Mutating a minibinder against FMN-dependent NADH:quinone oxidoreductase

The target is the FMN-dependent NADH:quinone oxidoreductase of Mesorhizobium japonicum: MSILLVTSSPRGAASHSTRIATEFAEKLLAADPSNTLVVRDLVANPLPHIDADYATGIYTPVEARTPRQAEVVGVSDVVLDELFAADTVILATGFINFNISSTLKSWVDHIARSGRSFAYGENGPKGLVTGKKVYIVLASGGIYSEGAAVQFDHAIPYLRGVLGFLGMTDVDVIRIEGVGMGPDAVTAALAKATAKVDAVVASQQAAAAA

The starting binder has 76 residues and three helices: SRRKRRLLRAFVRQFERDARFLSPKQRKRLRKEIRKIVKEAKKKDFDDPFFFYDLYQEAEKAVEKITGVPVGIEQI

Computed backbone of the complex, before any changes:
């Protein structure tokens, strides 16, 4: 099983989402030595913002691209190759201004490609990124999974929408929420997330043995 | 010019590949619409950096017309 870990928190190793997602990937590697891991660290190796050379380049035939268009579209091609090679994708993000991090959004922008990640089908667009299992590891200071605050979560509904459009419909969410509500809340959030990670790893081991 | 014609053919091949999951009847209609789009494109400024971007948007609109369904993620 090939694992892709995408991390985006500006806090790096101090990030709850990055730490839990990295631990998850490492536990999957430990559980089956045939598993492989690719890490896309968007903080250490940021993707460029979408610009005019990208926007025009993705629609320009390869042989007609300028050197600059080829360069910026080539960045998207590498990210797409990583995604297509993966069986399991772990996306780690903080909850920033009601949404995902801008660095994770840049990754989403680079994987949404006409003719690569989706195509035109007889009844509308057809997602091409199929056969993937996706885990979203989302850390938030408040609690956005329940109550009136649910309406302010634009991160999970956005990711489900865009991933689903691309063909990634098997998506589970691991939340680390309430971490701004004191040390006891942090401890409880991490314990809950770790328990969910451990349950998934155990389930993956049982499926592989069957 | 020869280069312009060659690159327009490359565009058509790429777009038809991107639309390979249309039904055979829909693909026949698309080819007809693309011929019209390419004919008009020959009159446009090939050096415009948005030449192929605009051409692709027109082809996507043709797919929307043929399928009756909106076709993609907006880039602007």
């Amino acid at each position: 099983m090939s694992i892709l870990l995408v991390t985006s928190s500006p806090r790096g190793a101090a990030s709850h989402s990055t730490r839990i997602a990295t631990e998850f990937a490492e536990k999957l590697l430990a559980a089956d030595p045939s598993n492989t891991l690719v890490v896309r660290d968007l903080v250490a190796n940021p993707l460029p913002h979408i610009d005019a050379d990208y926007a025009t380049g993705i629609y320009t035939p390869v042989e007609a691209r300028t050197p600059r268009q080829a360069e910026v579209v080539g960045v998207s091609d590498v990210v797409l190759d990583e995604l297509f090679a993966a069986d399991t994708v772990i996306l780690a993000t903080g909850f920033i201004n009601f949404n995902i991090s801008s660095t994770l959004k840049s990754w989403v922008d680079h994987i949404a490609r006409s003719g690569r990640s989706f195509a035109y089908g007889e009844n509308g667009p057809k997602g091409l990124v199929t056969g993937k299992k996706v885990y979203i590891v989302l850390a938030s200071g408040g609690i956005y999974s329940e109550g009136a605050a649910v309406q302010f979560d634009h991160a999970i509904p956005y990711l489900r929408g865009v991933l689903g459009f691309l063909g990634m419909t098997d998506v589970d969410v691991i939340r680390i929420e309430g971490v701004g509500m004191g040390p006891d809340a942090v401890t409880a959030a991490l314990a809950k997330a770790t328990a969910k990670v451990d349950a998934v790893v155990a389930s993956q081991q049982a499926a592989a043995a069957a | 010019s020869r280069r312009k014609r060659r690159l327009l053919r490359a565009f058509v091949r790429q777009f038809e590949r991107d639309a390979r999951f249309l039904s055979p009847k829909q693909r026949k209609r698309l080819r007809k619409e693309i011929r019209k789009i390419v004919k008009e494109a020959k009159k446009k400024d090939f050096d415009d950096p948005f030449f192929f971007y605009d051409l692709y948007q027109e082809a996507e609109k043709a797919v929307e017309k043929i399928t009756g369904v909106p076709v993609g993620i907006e880039q602007i």

The site has two main parts. One is a largely helical stretch around target T56, Y59, P61 and E63. The other runs from target S114 through the strand residue Y120 into a glycine-rich loop, with target F165 nearby. All structures and binding changes here are computed, not measured.

Each step mutates the reference, the best design so far, beginning with the starting binder. Target residues are marked as such, and all others belong to the binder.

Step 1. L7H changes a helix 1 leucine lying against target E63 and A64, and Q75I changes a tail glutamine resting on target I58 and Y59. With both mutations, predicted association is on par with the reference. H7 keeps the same partners, while I75 only grazes the target. Position 7 seems not to depend on leucine, and neither mutation is kept.

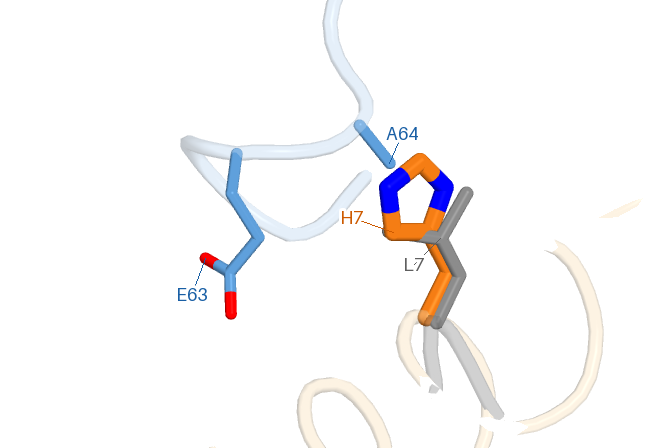
L7H beside target E63 and A64, with the old side chain gray, the new one orange and target residues blue. Dashes in these pictures mark polar contacts in a single prediction; the discussion ignores those that don't recur across predictions.

Step 2. R27K alters a helix 2 residue with no lasting target contact, and F50W enlarges a helix 3 ring that touches target T56. The pair is predicted to benefit binding and enters the reference. K27 stays off the interface, while W50 spreads over target A52, A55 and T56. The broad indole may cover these small side chains better, though its effect is not isolated.

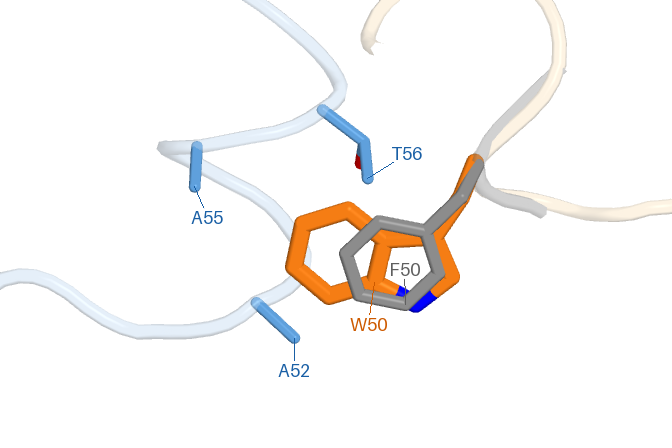
F50W with target A52, A55 and T56.

Step 3. Q26Y replaces a helix 2 glutamine that hydrogen-bonds to the backbone of target E122, and W50V shrinks the residue covering target A52, A55 and T56. The change decreases predicted affinity, so the reference stands. Y26 touches target E122 without that bond, V50 only brushes target T56, and F21 loses its backbone bond to target E122 as S23 gains bonds there. Either mutation could be responsible.

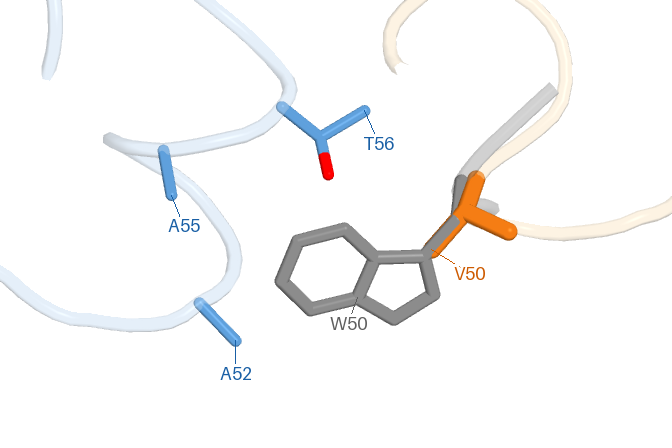
W50V with target A52, A55 and T56.

Step 4. R6K changes a helix 1 arginine that skims target E63, and W50T removes the indole from target A52, A55 and T56. No effect on affinity is expected, and the reference stays. Neither new residue holds a contact, but F52, Y53 and Y56 gain interactions that may compensate. Tryptophan is thus dispensable here, which casts suspicion on Q26Y in step 3.

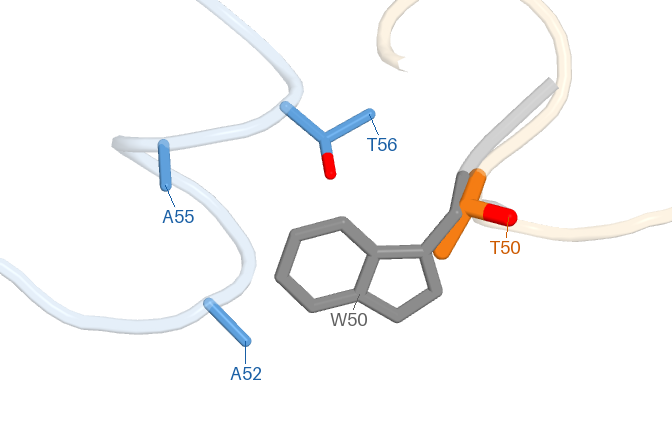
W50T with target A52, A55 and T56.

Step 5. In helix 1, Q14F replaces a residue lightly touching target I58 through P61, and F15Y adds a hydroxyl to a ring against target Y120. The computed verdict is unchanged binding, and both are dropped. F14 settles on target Y59, T60 and P61, and Y15 keeps its partner. Contacts lost by L7, A19 and Y56 may offset the added packing.

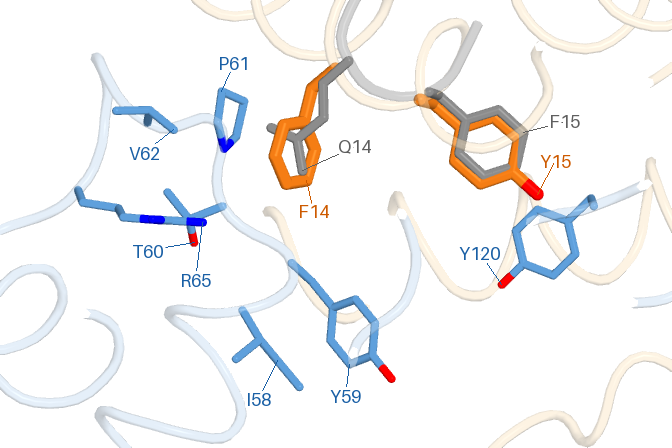
Q14F and F15Y with target residues including Y59, T60, P61 and Y120.

Step 6. In the tail, V71P changes a contact with target Y120, and I73L reshapes one with target F118 and F165. Modelled binding is flat against the reference, which is retained. P71 still meets target Y120, while L73 lies on target V162 and F165. This hydrophobic patch appears to accept either aliphatic shape.

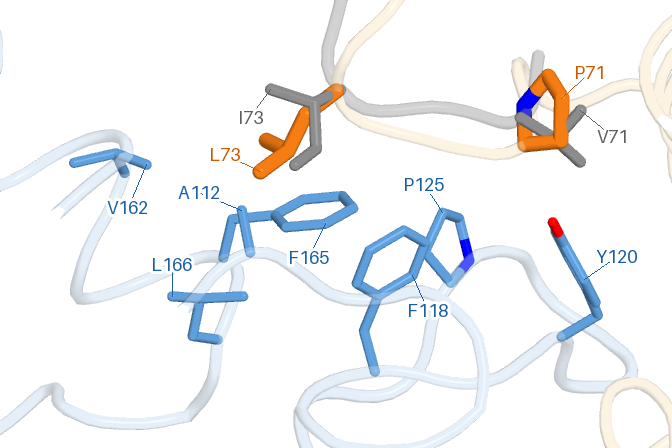
I73L and V71P with target residues including F118, Y120, V162 and F165.

Step 7. S23H changes a loop serine at the edge of target E122. Y56W replaces a helix 3 tyrosine that contacts target Y59, S114 and Y120 and hydrogen-bonds to target S114. Predicted association matches the reference, so neither is adopted. H23 leans on target E122, while W56 keeps target Y59 and bonds to target Y120 instead, perhaps an even trade.

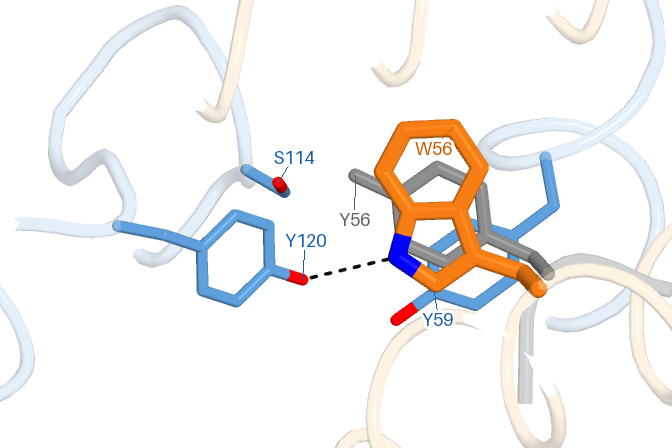
Y56W with target Y59, S114 and Y120.

Step 8. Q26H changes the glutamine bonded to the backbone of target E122, T67R a helix 3 residue grazing target G121 and E122, and V69S a loop valine against target N123 and G124. Together they are predicted to be detrimental and are discarded. H26 and R67 both hydrogen-bond to the target loop, but S69 disengages, and positions 21 and 26 lose their bonds to the backbone of target E122. The new polar contacts apparently fail to repay these losses.

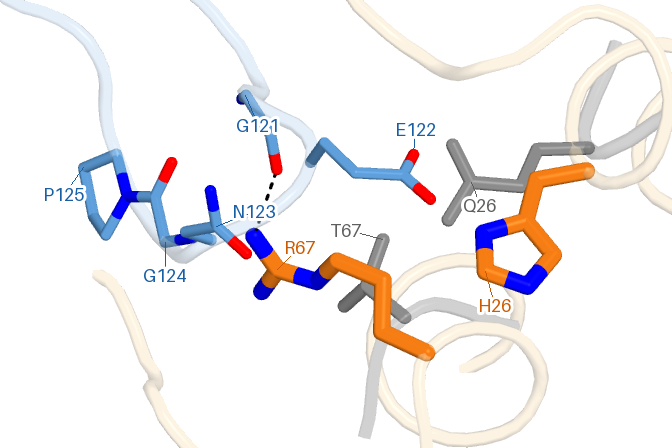
T67R and Q26H with target G121 through P125.

Step 9. P49T alters a loop proline just reaching target T56, and V71W enlarges the valine on target Y120. The change does not alter predicted affinity, and the reference holds. T49 sits against target T56, and W71 extends to target G124 and P125, while F21 loses its backbone bond. Covering more surface does not guarantee a gain.

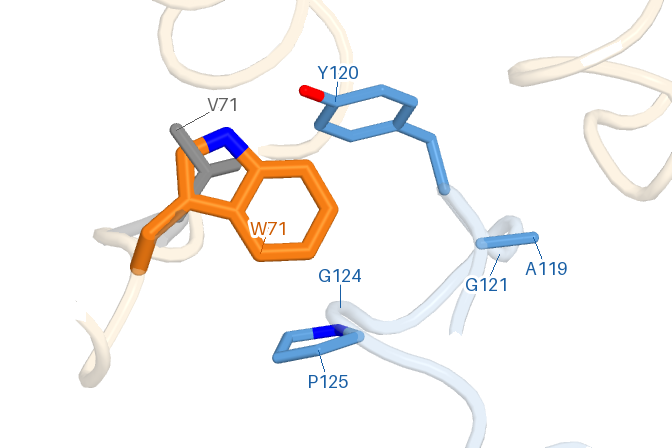
V71W with target residues including Y120, G124 and P125.

Step 10. In helix 1, R6H replaces the arginine skimming target E63, and A10H enlarges an alanine against target P61 and E63. The expected effect on affinity is nil, and neither is kept. H6 hydrogen-bonds to target E63, while H10 retains only target P61. Losses at Y56 and I73 may cancel the new bond.

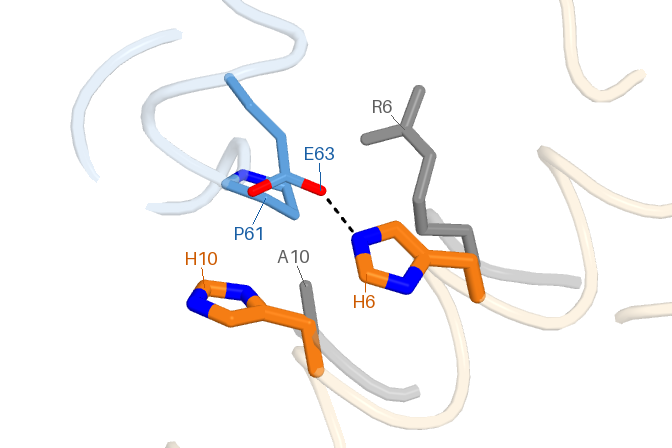
A10H and R6H with target P61 and E63.

Step 11. R17Y changes a helix 1 arginine with no stable target partner, and T67V swaps a hydroxyl for a methyl at the fringe of target G121 and E122. The predicted verdict is improved binding, making this the reference. Y17 grazes target G115, V67 meets target N123, and Y56 trades packing on target Y120 for a hydrogen bond. These modest shifts do not clearly explain the gain or show which mutation supplies it.

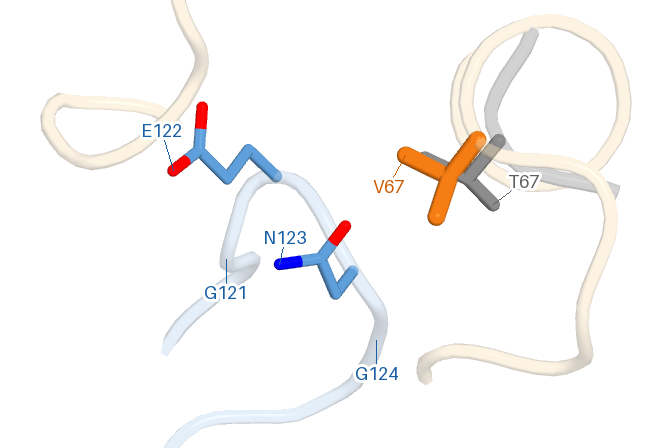
T67V with target G121 through G124.

Step 12. V67N changes the valine on target N123, V71T the valine on target Y120 and G124, and G72V a tail glycine faintly touching target F118 and F165. Modelled binding is slightly up, and all three join the reference. N67 hydrogen-bonds to the backbone of target G121, T71 rests on target P125, and V72 on target F165. F21 also regains the backbone bond it lost in step 11. An amide suits exposed backbone and valine suits an aromatic face, so either may contribute.

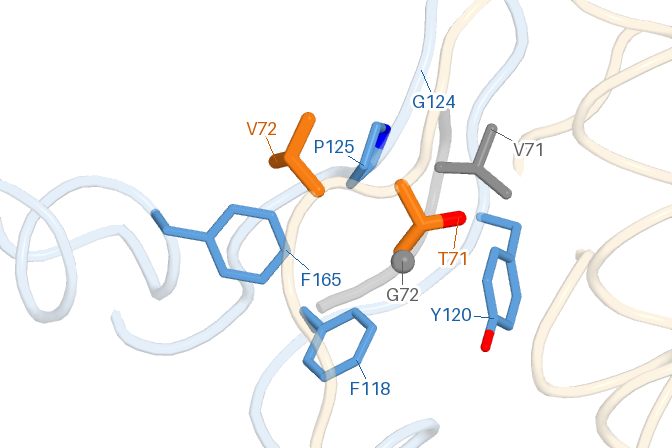
V71T and G72V with target F118, Y120, G124, P125 and F165.

Step 13. F15M removes a ring from beside target Y120, and I73W enlarges the isoleucine on target F118 and F165. Predicted association is strongly disfavored relative to the reference, which stays. M15 still touches target Y120, while W73 leaves target F118 and lies on target G161 and F165. R13 loses a salt bridge to target E63, and F21 its backbone bond. The indole may be too bulky, or flexible methionine may support the interface less well than a ring.

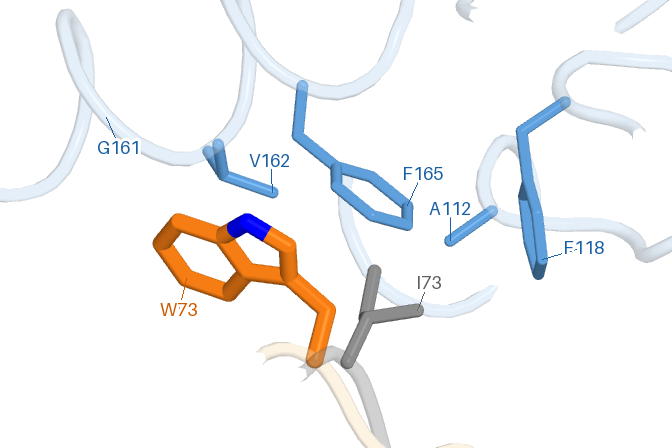
I73W with target residues including F118, G161 and F165.

Step 14. A10Y enlarges the alanine against target P61 and E63, and F52Y adds a hydroxyl to a helix 3 ring on target T60 and P61. The pair is predicted to be highly detrimental and is rejected. Y10 loses target P61, Y52 adds target Y59, the R13 salt bridge gives way to one from R6, and Y56 loses packing on target S114 and Y120. Crowding around target P61 is plausible, although the tolerated histidine in step 10 argues against a strict need for alanine.

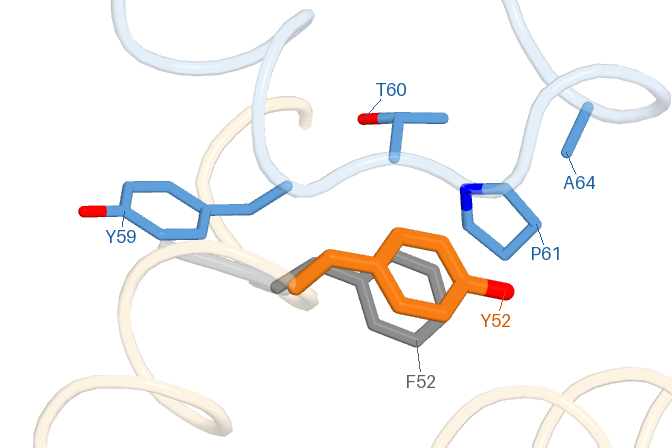
F52Y with target Y59, T60, P61 and A64.

Step 15. Y17L replaces the tyrosine grazing target G115, and E60V a helix 3 glutamate hydrogen-bonded to target Y120. The change leaves predicted affinity about the same and is not adopted. L17 has no lasting contact, and V60 touches target Y120 without the bond. Nonpolar packing may make up for that polar interaction.

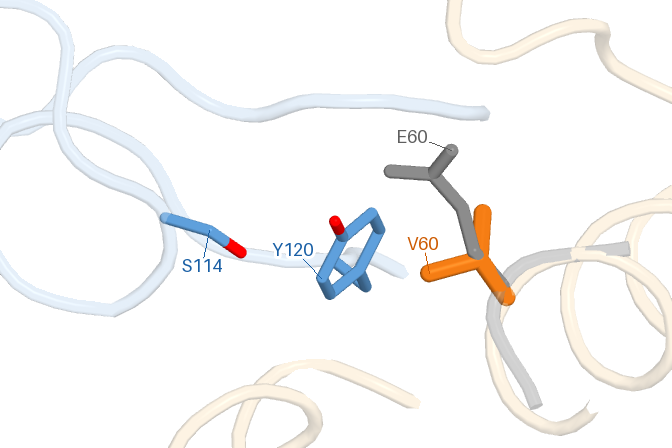
E60V with target S114 and Y120.

The best design is the reference from step 12: SRRKRRLLRAFVRQFEYDARFLSPKQKKRLRKEIRKIVKEAKKKDFDDPWFFYDLYQEAEKAVEKINGVPTVIEQI

It carries R17Y, R27K, F50W, T67N, V71T and G72V. It is predicted to bind far better than the start, and its interface is modelled with confidence.

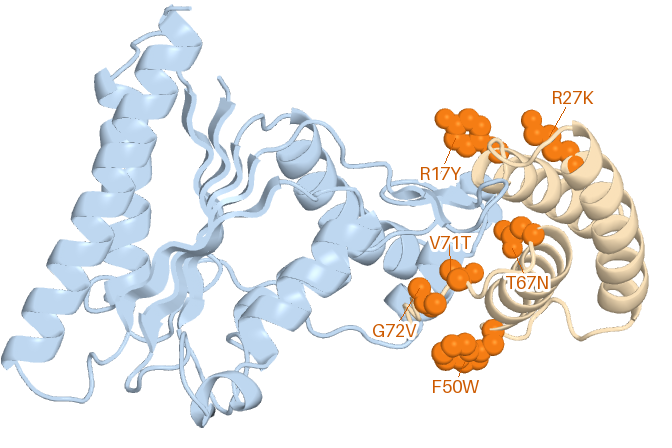
The final complex, with the target pale blue, the binder pale orange and side chains that differ from the start as orange spheres.

The predictions favor a binder that surrounds target Y120 with mostly nonpolar and aromatic side chains, here F15, A19, Y56 and V63, with either glutamate or valine at 60. They also favor hydrogen bonds to the backbone of target Y120 through E122, supplied by the main chain of D18 and F21 and the amides of Q26 and N67, with V69 packed alongside.

On the helical stretch, the favored design places W50, F52, Y53 and Y56 along the surface and pairs R13 with target E63, although threonine at 50 is tolerated in the combination tried. Near target F165, it uses medium-sized aliphatic residues at 72 and 73.

The combinations to avoid most are F15M with I73W and A10Y with F52Y. Both variants that put a ring in place of Q26 also lower predicted affinity. Because every step changes several residues, these warnings apply more firmly to the combinations than to any single mutation.